Mutating a minibinder against a deaminase domain protein

The target is a CMP/dCMP-type deaminase domain-containing protein.

Target sequence: MRPMTQEPTKRPDWDEYFMDIAHVVSKRGNCCRRKVAALIVRDRRIISTGYNGTPRGIDNCYEGGCPRCASDAPSGKSLGECICAHAEENAIVQAAYHGISVKDGSLYCTLSPCLMCTKMIINAGIKEVVYETEYHFTLQARDLFAAAGVLCRQFKRKQEPC

Starting binder sequence: SKMMEFMEILQDVIDQLEGEDRELLENVRGVVILEHGKGASVNEALEMAIEISKLFYGFVDDLDYKAIIAEGIRKLQELLAQ

Co-folded model of the target and the binder:
Amino acid sequence: MRPMTQEPTKRPDWDEYFMDIAHVVSKRGNCCRRKVAALIVRDRRIISTGYNGTPRGIDNCYEGGCPRCASDAPSGKSLGECICAHAEENAIVQAAYHGISVKDGSLYCTLSPCLMCTKMIINAGIKEVVYETEYHFTLQARDLFAAAGVLCRQFKRKQEPC
Amino acid sequence: SKMMEFMEILQDVIDQLEGEDRELLENVRGVVILEHGKGASVNEALEMAIEISKLFYGFVDDLDYKAIIAEGIRKLQELLAQ
Repeated sequence: MRPMTQEPTKRPDWDEYFMDIAHVVSKRGNCCRRKVAALIVRDRRIISTGYNGTPRGIDNCYEGGCPRCASDAPSGKSLGECICAHAEENAIVQAAYHGISVKDGSLYCTLSPCLMCTKMIINAGIKEVVYETEYHFTLQARDLFAAAGVLCRQFKRKQEPC
Repeated sequence: SKMMEFMEILQDVIDQLEGEDRELLENVRGVVILEHGKGASVNEALEMAIEISKLFYGFVDDLDYKAIIAEGIRKLQELLAQ
């Protein structure tokens, strides 16, 4: 099969651009197991970023800053004691830390939000959530977004010709 | 300082662009400021800026703008190597 290579690389839409930036940010994540990032965008400007990791002023997770992630604690028994914050939490709280409102913003996240982050997103006044990979996205979280009038949609990457 | 040179390089690139392409590059500067404020080192922020700028270079259609971005990336890479 002959690839169609005569077309130039097409300019991505804004969703693809912001999600690509979110993936770059996720590479800075300091969690031992899963790297997640979120951006908050308003008027085509990134007004906040977050990645999962330990709180400000605490050593990175992979440097022993989260005792549970650094310990031999069995999976499942350490969850309530993990001090690493989610990417969405960090993006929202970081904006608040700098006195920047996220009201009416769009949140781009590399993974679908958990229920806790869903509540924070709604209460922060974010109007839209765009996620790429679905990961334990509960019906309860989906129902909450719908009830609150927050548009929640999955970003689908377009396949490029061979 | 290294950080001041970094910001000057980014601003020089941004100032040479217009419209939507400028908006895209302004977001590179915005991400750098946010990540450095969260504790990323200057070198970590430089690496991120280079990676995002290379992504952006691949998406820009205007040949003059591509050249401007490529020169900016080269300057960032030189600064990172110091």

All structures here, and all verdicts on whether binding rises, falls or holds, are computed rather than measured.

What happens with tyrosine in place of Asn27, in the binder's second helix?

Prediction: The mutation is expected to hurt badly. Asn27 hydrogen-bonds to the target's backbone at Arg44 and Ile46 and rests against Ile46. The tyrosine design cannot be placed reliably on the target, so its contacts are unknown. A bulky ring probably cannot fit where the small amide meets the backbone. The starting design remains the baseline.

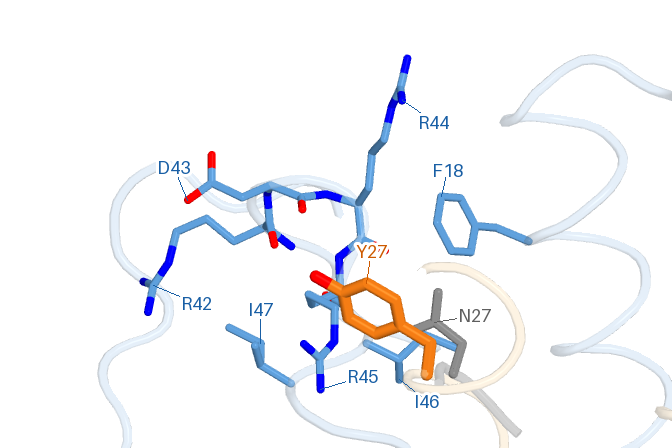
Tyrosine (orange) in place of Asn27 (gray), overlaid on the earlier design's pose, with target residues including Arg44, Arg45 and Ile46 in blue. The close-ups each come from a single predicted structure, whose polar contacts are dashed; the text follows the consensus of the predictions, so the two can differ.

How does the binder fare with glutamine in place of Glu20, earlier in the same helix?

Prediction: The modelled interface holds about steady. Glu20 forms salt bridges with the target's Arg11 and Arg44 and leans on Trp14, whereas neutral glutamine only grazes all three. The contacts do not explain why this loss costs so little. The baseline keeps Glu20.

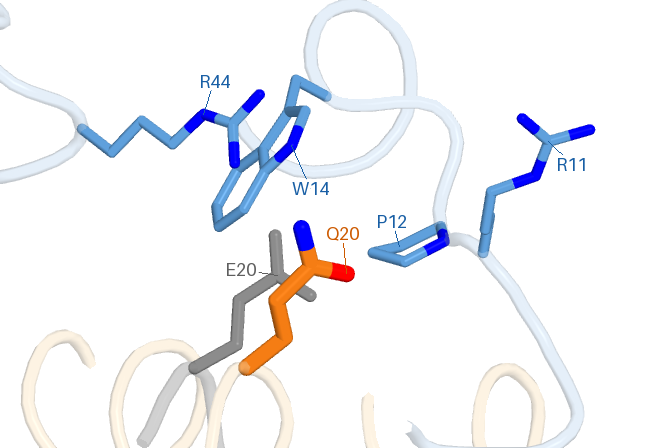
Glutamine in place of Glu20, with the target's Arg11, Trp14 and Arg44.

What about isoleucine in place of Leu34, further along the binder's second helix?

Prediction: The modelled interface improves. Leucine lies against the target's Ser48, while isoleucine reaches both Ser48 and Thr49. The two side chains are the same size, but isoleucine branches closer to the backbone, a shape that may sit better against this target strand. This design becomes the baseline.

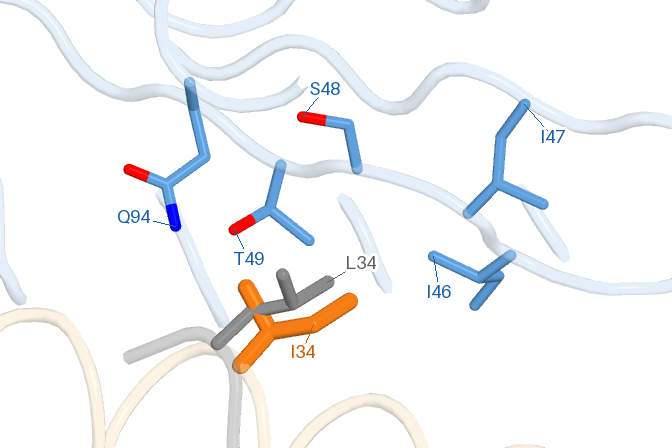
Isoleucine in place of Leu34, beside the target's Ile46, Ile47, Ser48 and Thr49.

Next door on the binder, what does aspartate in place of Glu35 do?

Prediction: It is expected to hurt. In the baseline, Glu35 makes a salt bridge with the target's Arg28 and a hydrogen bond to Thr49. Aspartate keeps the salt bridge but loses the hydrogen bond, presumably because it is one carbon shorter. New contacts elsewhere, from binder Glu44 to target Arg28 and binder Met48 to target Val25, do not compensate. Glu35 stays.

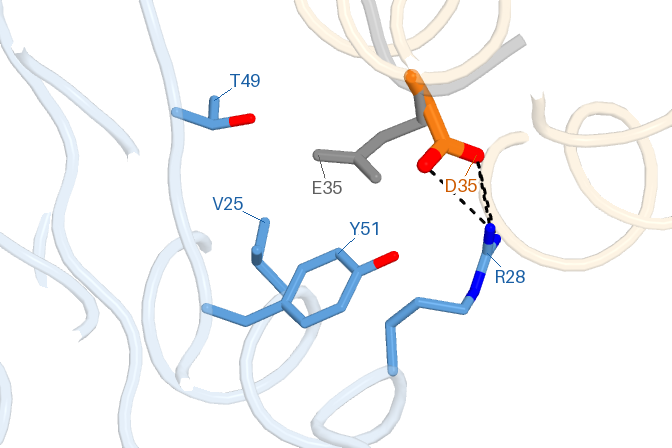
Aspartate in place of Glu35, with the target's Val25, Arg28 and Thr49.

Back at binder position 27, what comes of glutamate in place of Asn27?

Prediction: The modelled interface deteriorates sharply. Glutamate touches the target's Arg45 and Ile46 and still hydrogen-bonds to the Ile46 backbone, but the bond to the Arg44 backbone is gone. The binder's Glu26 also loses its salt bridge, and Ile34 its contacts with target Ser48 and Thr49. Asparagine can both donate and accept hydrogen bonds, while the longer glutamate only accepts them and may nudge the helix off the strand. Asn27 is retained.

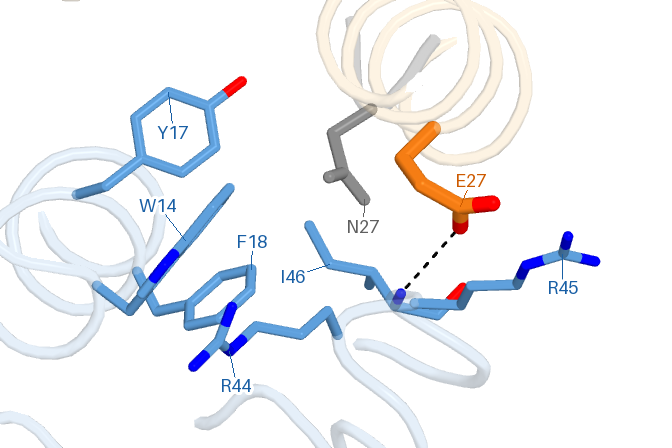
Glutamate in place of Asn27, with the target's Arg44, Arg45 and Ile46.

In the binder's third helix, what is the effect of asparagine in place of Phe56?

Prediction: This mutation is predicted to be severely damaging. Phe56 nestles against Tyr17 and Ile21 on a target helix. With asparagine, no trustworthy arrangement of the complex emerges, so there are no new contacts to compare. A polar amide may be ill suited to this greasy surface, and asparagine is also a poor helix former. The baseline is unchanged.

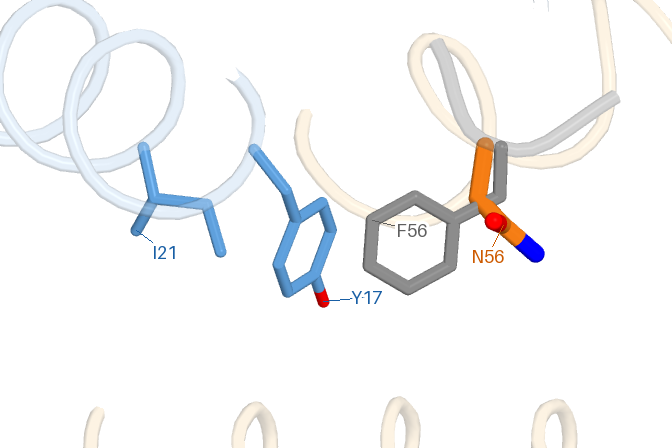
Asparagine in place of Phe56, with the target's Tyr17 and Ile21.

How does a design with isoleucine in place of Met48, also in the third helix, compare?

Prediction: The swap is predicted to be tolerated, with no clear gain. Both residues sit against the target's Arg28, which suggests that either hydrophobic shape can cover the nonpolar stretch of that arginine. The baseline keeps methionine.

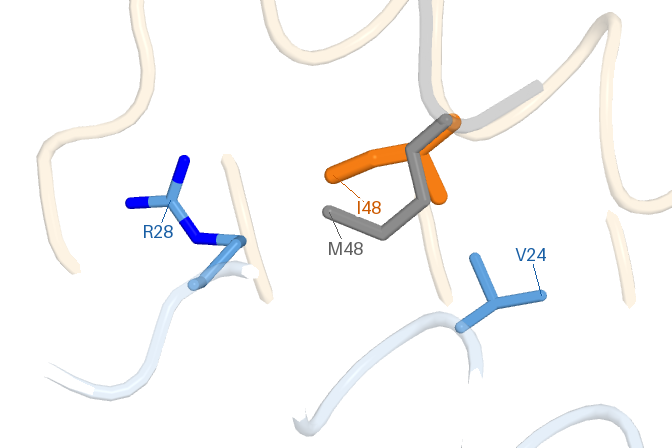
Isoleucine in place of Met48, near the target's Val24 and Arg28.

One turn along that binder helix, what follows from proline in place of Glu51?

Prediction: The modelled interface deteriorates. Glu51 lies against the target's Val24 and Lys27 and forms a salt bridge with the lysine. Proline touches only Val24, although binder Met48 picks up a contact with target Val25. Losing touch with Lys27 is a plausible cause, and proline may also strain the helix because it lacks a backbone amide hydrogen. The mutation is dropped.

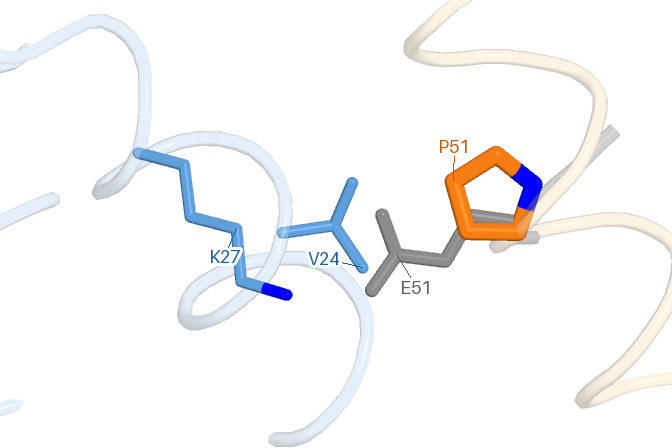
Proline in place of Glu51, with the target's Val24 and Lys27.

What if the binder's second helix carries lysine in place of Glu23?

Prediction: The charge reversal is expected to hurt. Glu23 pairs with the target's Arg44 in a salt bridge and rests on Trp14. Lysine loses that pairing and merely brushes the target's Trp14, Asp43 and Arg45. A positive side chain is probably unwelcome beside two arginines. Glu23 remains.

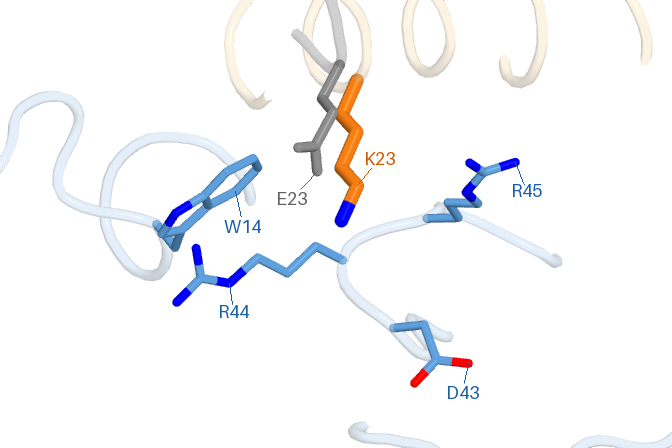
Lysine in place of Glu23, with the target's Trp14, Asp43, Arg44 and Arg45.

And glutamate in place of Asp61, in the loop after the binder's third helix?

Prediction: The modelled interface is essentially unchanged. Aspartate only skims the target's Thr9. The longer glutamate also approaches Lys10 and Arg11 in that target loop, but its contacts stay marginal and no salt bridge forms, which may be why it makes little difference. Asp61 stays in the baseline.

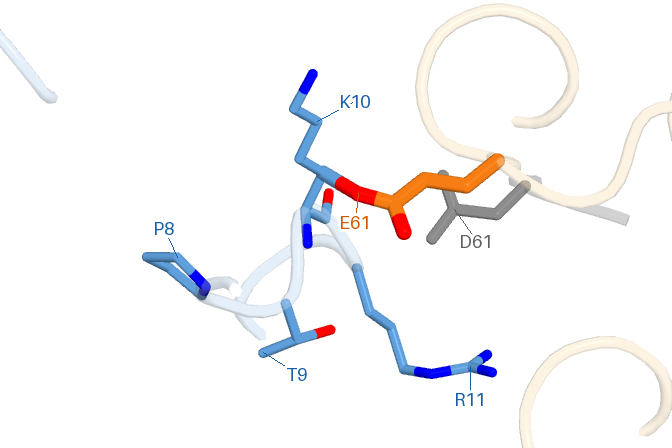
Glutamate in place of Asp61, near the target's Thr9, Lys10 and Arg11.

What does glutamine in place of Glu26 do in the binder's second helix?

Prediction: It is predicted to be damaging. Glu26 forms a salt bridge with the target's Arg45, a residue that glutamine hardly contacts. Because the two side chains are so alike in size, the missing charge is the likely cause. A new hydrogen bond between binder Glu20 and target Trp14 does not make up the difference, and Glu26 is kept.

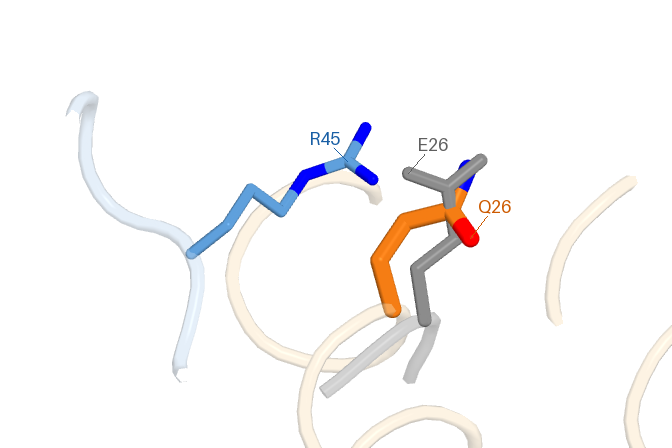
Glutamine in place of Glu26, beside the target's Arg45.

How does the same exchange play out in the binder's third helix, with glutamine in place of Glu51?

Prediction: This mutation is also expected to hurt. Glutamine holds on to the target's Val24 but gives up both the packing and the salt bridge with Lys27. Unlike proline, glutamine is comfortable in a helix, so the two designs together point toward lost contact with Lys27 as the shared problem. The baseline stands.

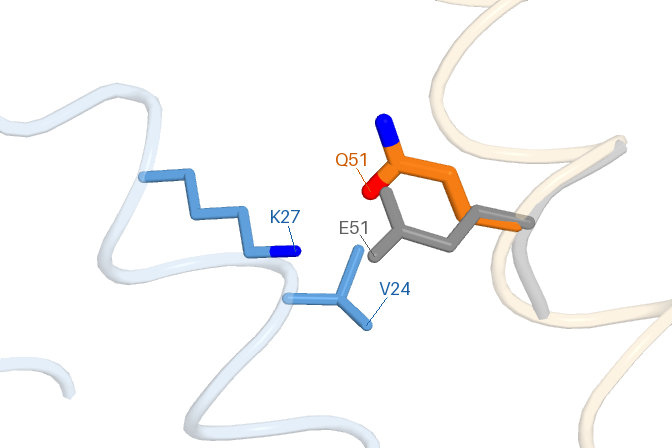
Glutamine in place of Glu51, with the target's Val24 and Lys27.

Near the end of that binder helix, what happens with lysine in place of Phe59?

Prediction: The mutation is predicted to be advantageous. Phe59 lies against the target's Pro12 and Tyr17. Lysine trades that packing for salt bridges with the target's Glu16 and Asp20, which sit one helical turn apart. A flexible, positive side chain seems to suit this acidic patch better than an aromatic ring does. Lys59 joins Ile34 in the new baseline.

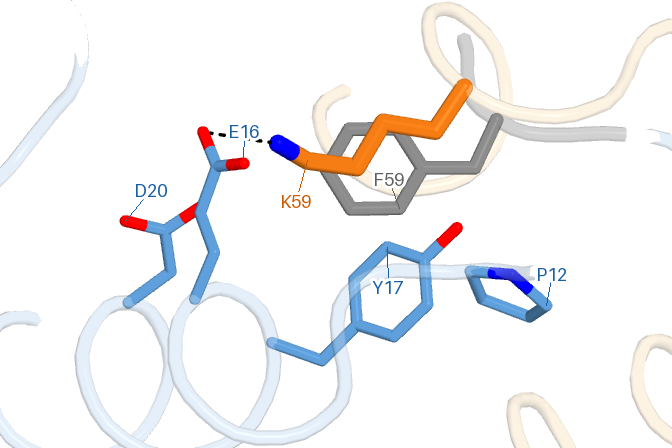
Lysine in place of Phe59, with the target's Pro12, Glu16, Tyr17 and Asp20.

On this baseline, how does the binder respond to arginine in place of Glu51?

Prediction: Arginine is predicted to be tolerated, leaving the design about level. The salt bridge with the target's Lys27 disappears, yet arginine still lies along both Val24 and Lys27. Proline and glutamine, tried on the previous baseline, each lost that Lys27 packing, so reaching the lysine may matter more than complementing its charge. Glu51 is carried forward.

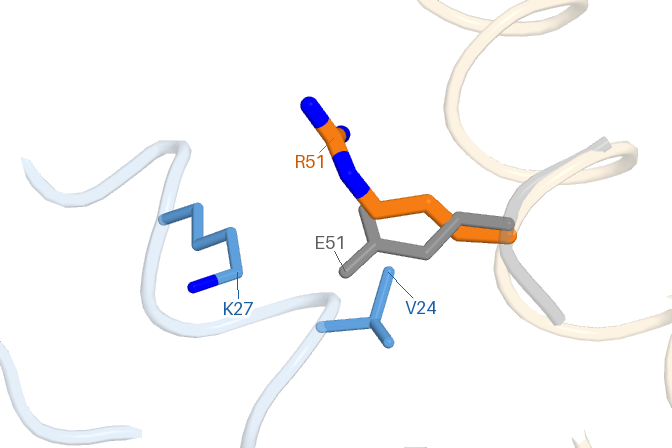
Arginine in place of Glu51, with the target's Val24 and Lys27.

What is the result of alanine in place of Phe56, in the binder's third helix?

Prediction: The mutation is expected to help. In this baseline Phe56 contacts the target's Tyr17, and alanine does too. The binder's Ile52 and Leu55 now also meet Tyr17, while its Glu20 shifts its packing from target Trp14 to Arg44. Salt bridges are lost between binder Glu44 and target Arg28, and between binder Lys59 and target Asp20. A smaller side chain may let the helix settle around Tyr17, and alanine, unlike asparagine, is nonpolar and favors helices. Ala56 enters the baseline.

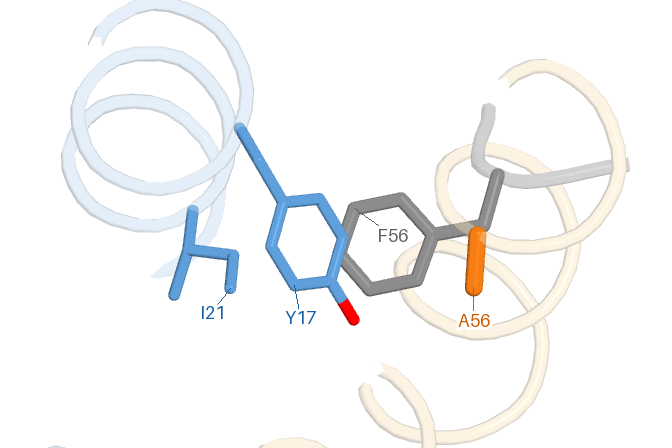
Alanine in place of Phe56, with the target's Tyr17 and Ile21.

The best design overall combines isoleucine in place of Leu34, alanine in place of Phe56 and lysine in place of Phe59. Its interface is modelled with confidence and is predicted to be far better than that of the starting design.

Final binder sequence: SKMMEFMEILQDVIDQLEGEDRELLENVRGVVIIEHGKGASVNEALEMAIEISKLAYGKVDDLDYKAIIAEGIRKLQELLAQ

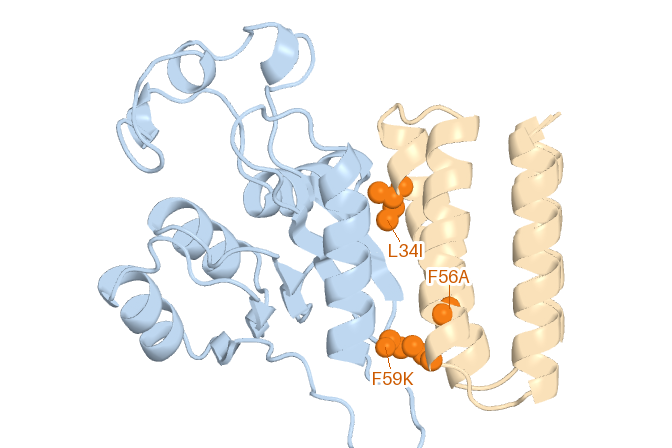
The whole final complex, with the target in pale blue, the binder in pale orange, and the mutated side chains Ile34, Ala56 and Lys59 as orange spheres.

For this target, the predictions favor a binder that lays one helix along the strand running from the target's Arg45 to Thr49. Binder position 27 is especially sensitive and prefers asparagine, whose compact amide bonds to the target backbone. The binder's Val31 and Ile34 supply branched hydrophobic packing, while its Glu35 and Lys38 are long enough to hydrogen-bond to target Thr49. Glutamates at binder positions 23 and 26 complement the target's Arg44 and Arg45, and binder Leu24 covers target Trp14 and Tyr17.

Against the target helix spanning Glu16 to Arg28, the predictions favor nonpolar side chains at binder positions 48, 52 and 55, with a small one at 56. Position 51 does best with a side chain that reaches target Lys27, and position 59 with a positive charge near target Glu16. Conservative mutations at binder positions 20, 48 and 61 appear to be tolerated. The choices predicted to weaken binding are a bulky or acidic residue at 27, asparagine at 56, a positive charge at 23, loss of the charge at 26, a shorter acid at 35, and proline or glutamine at 51.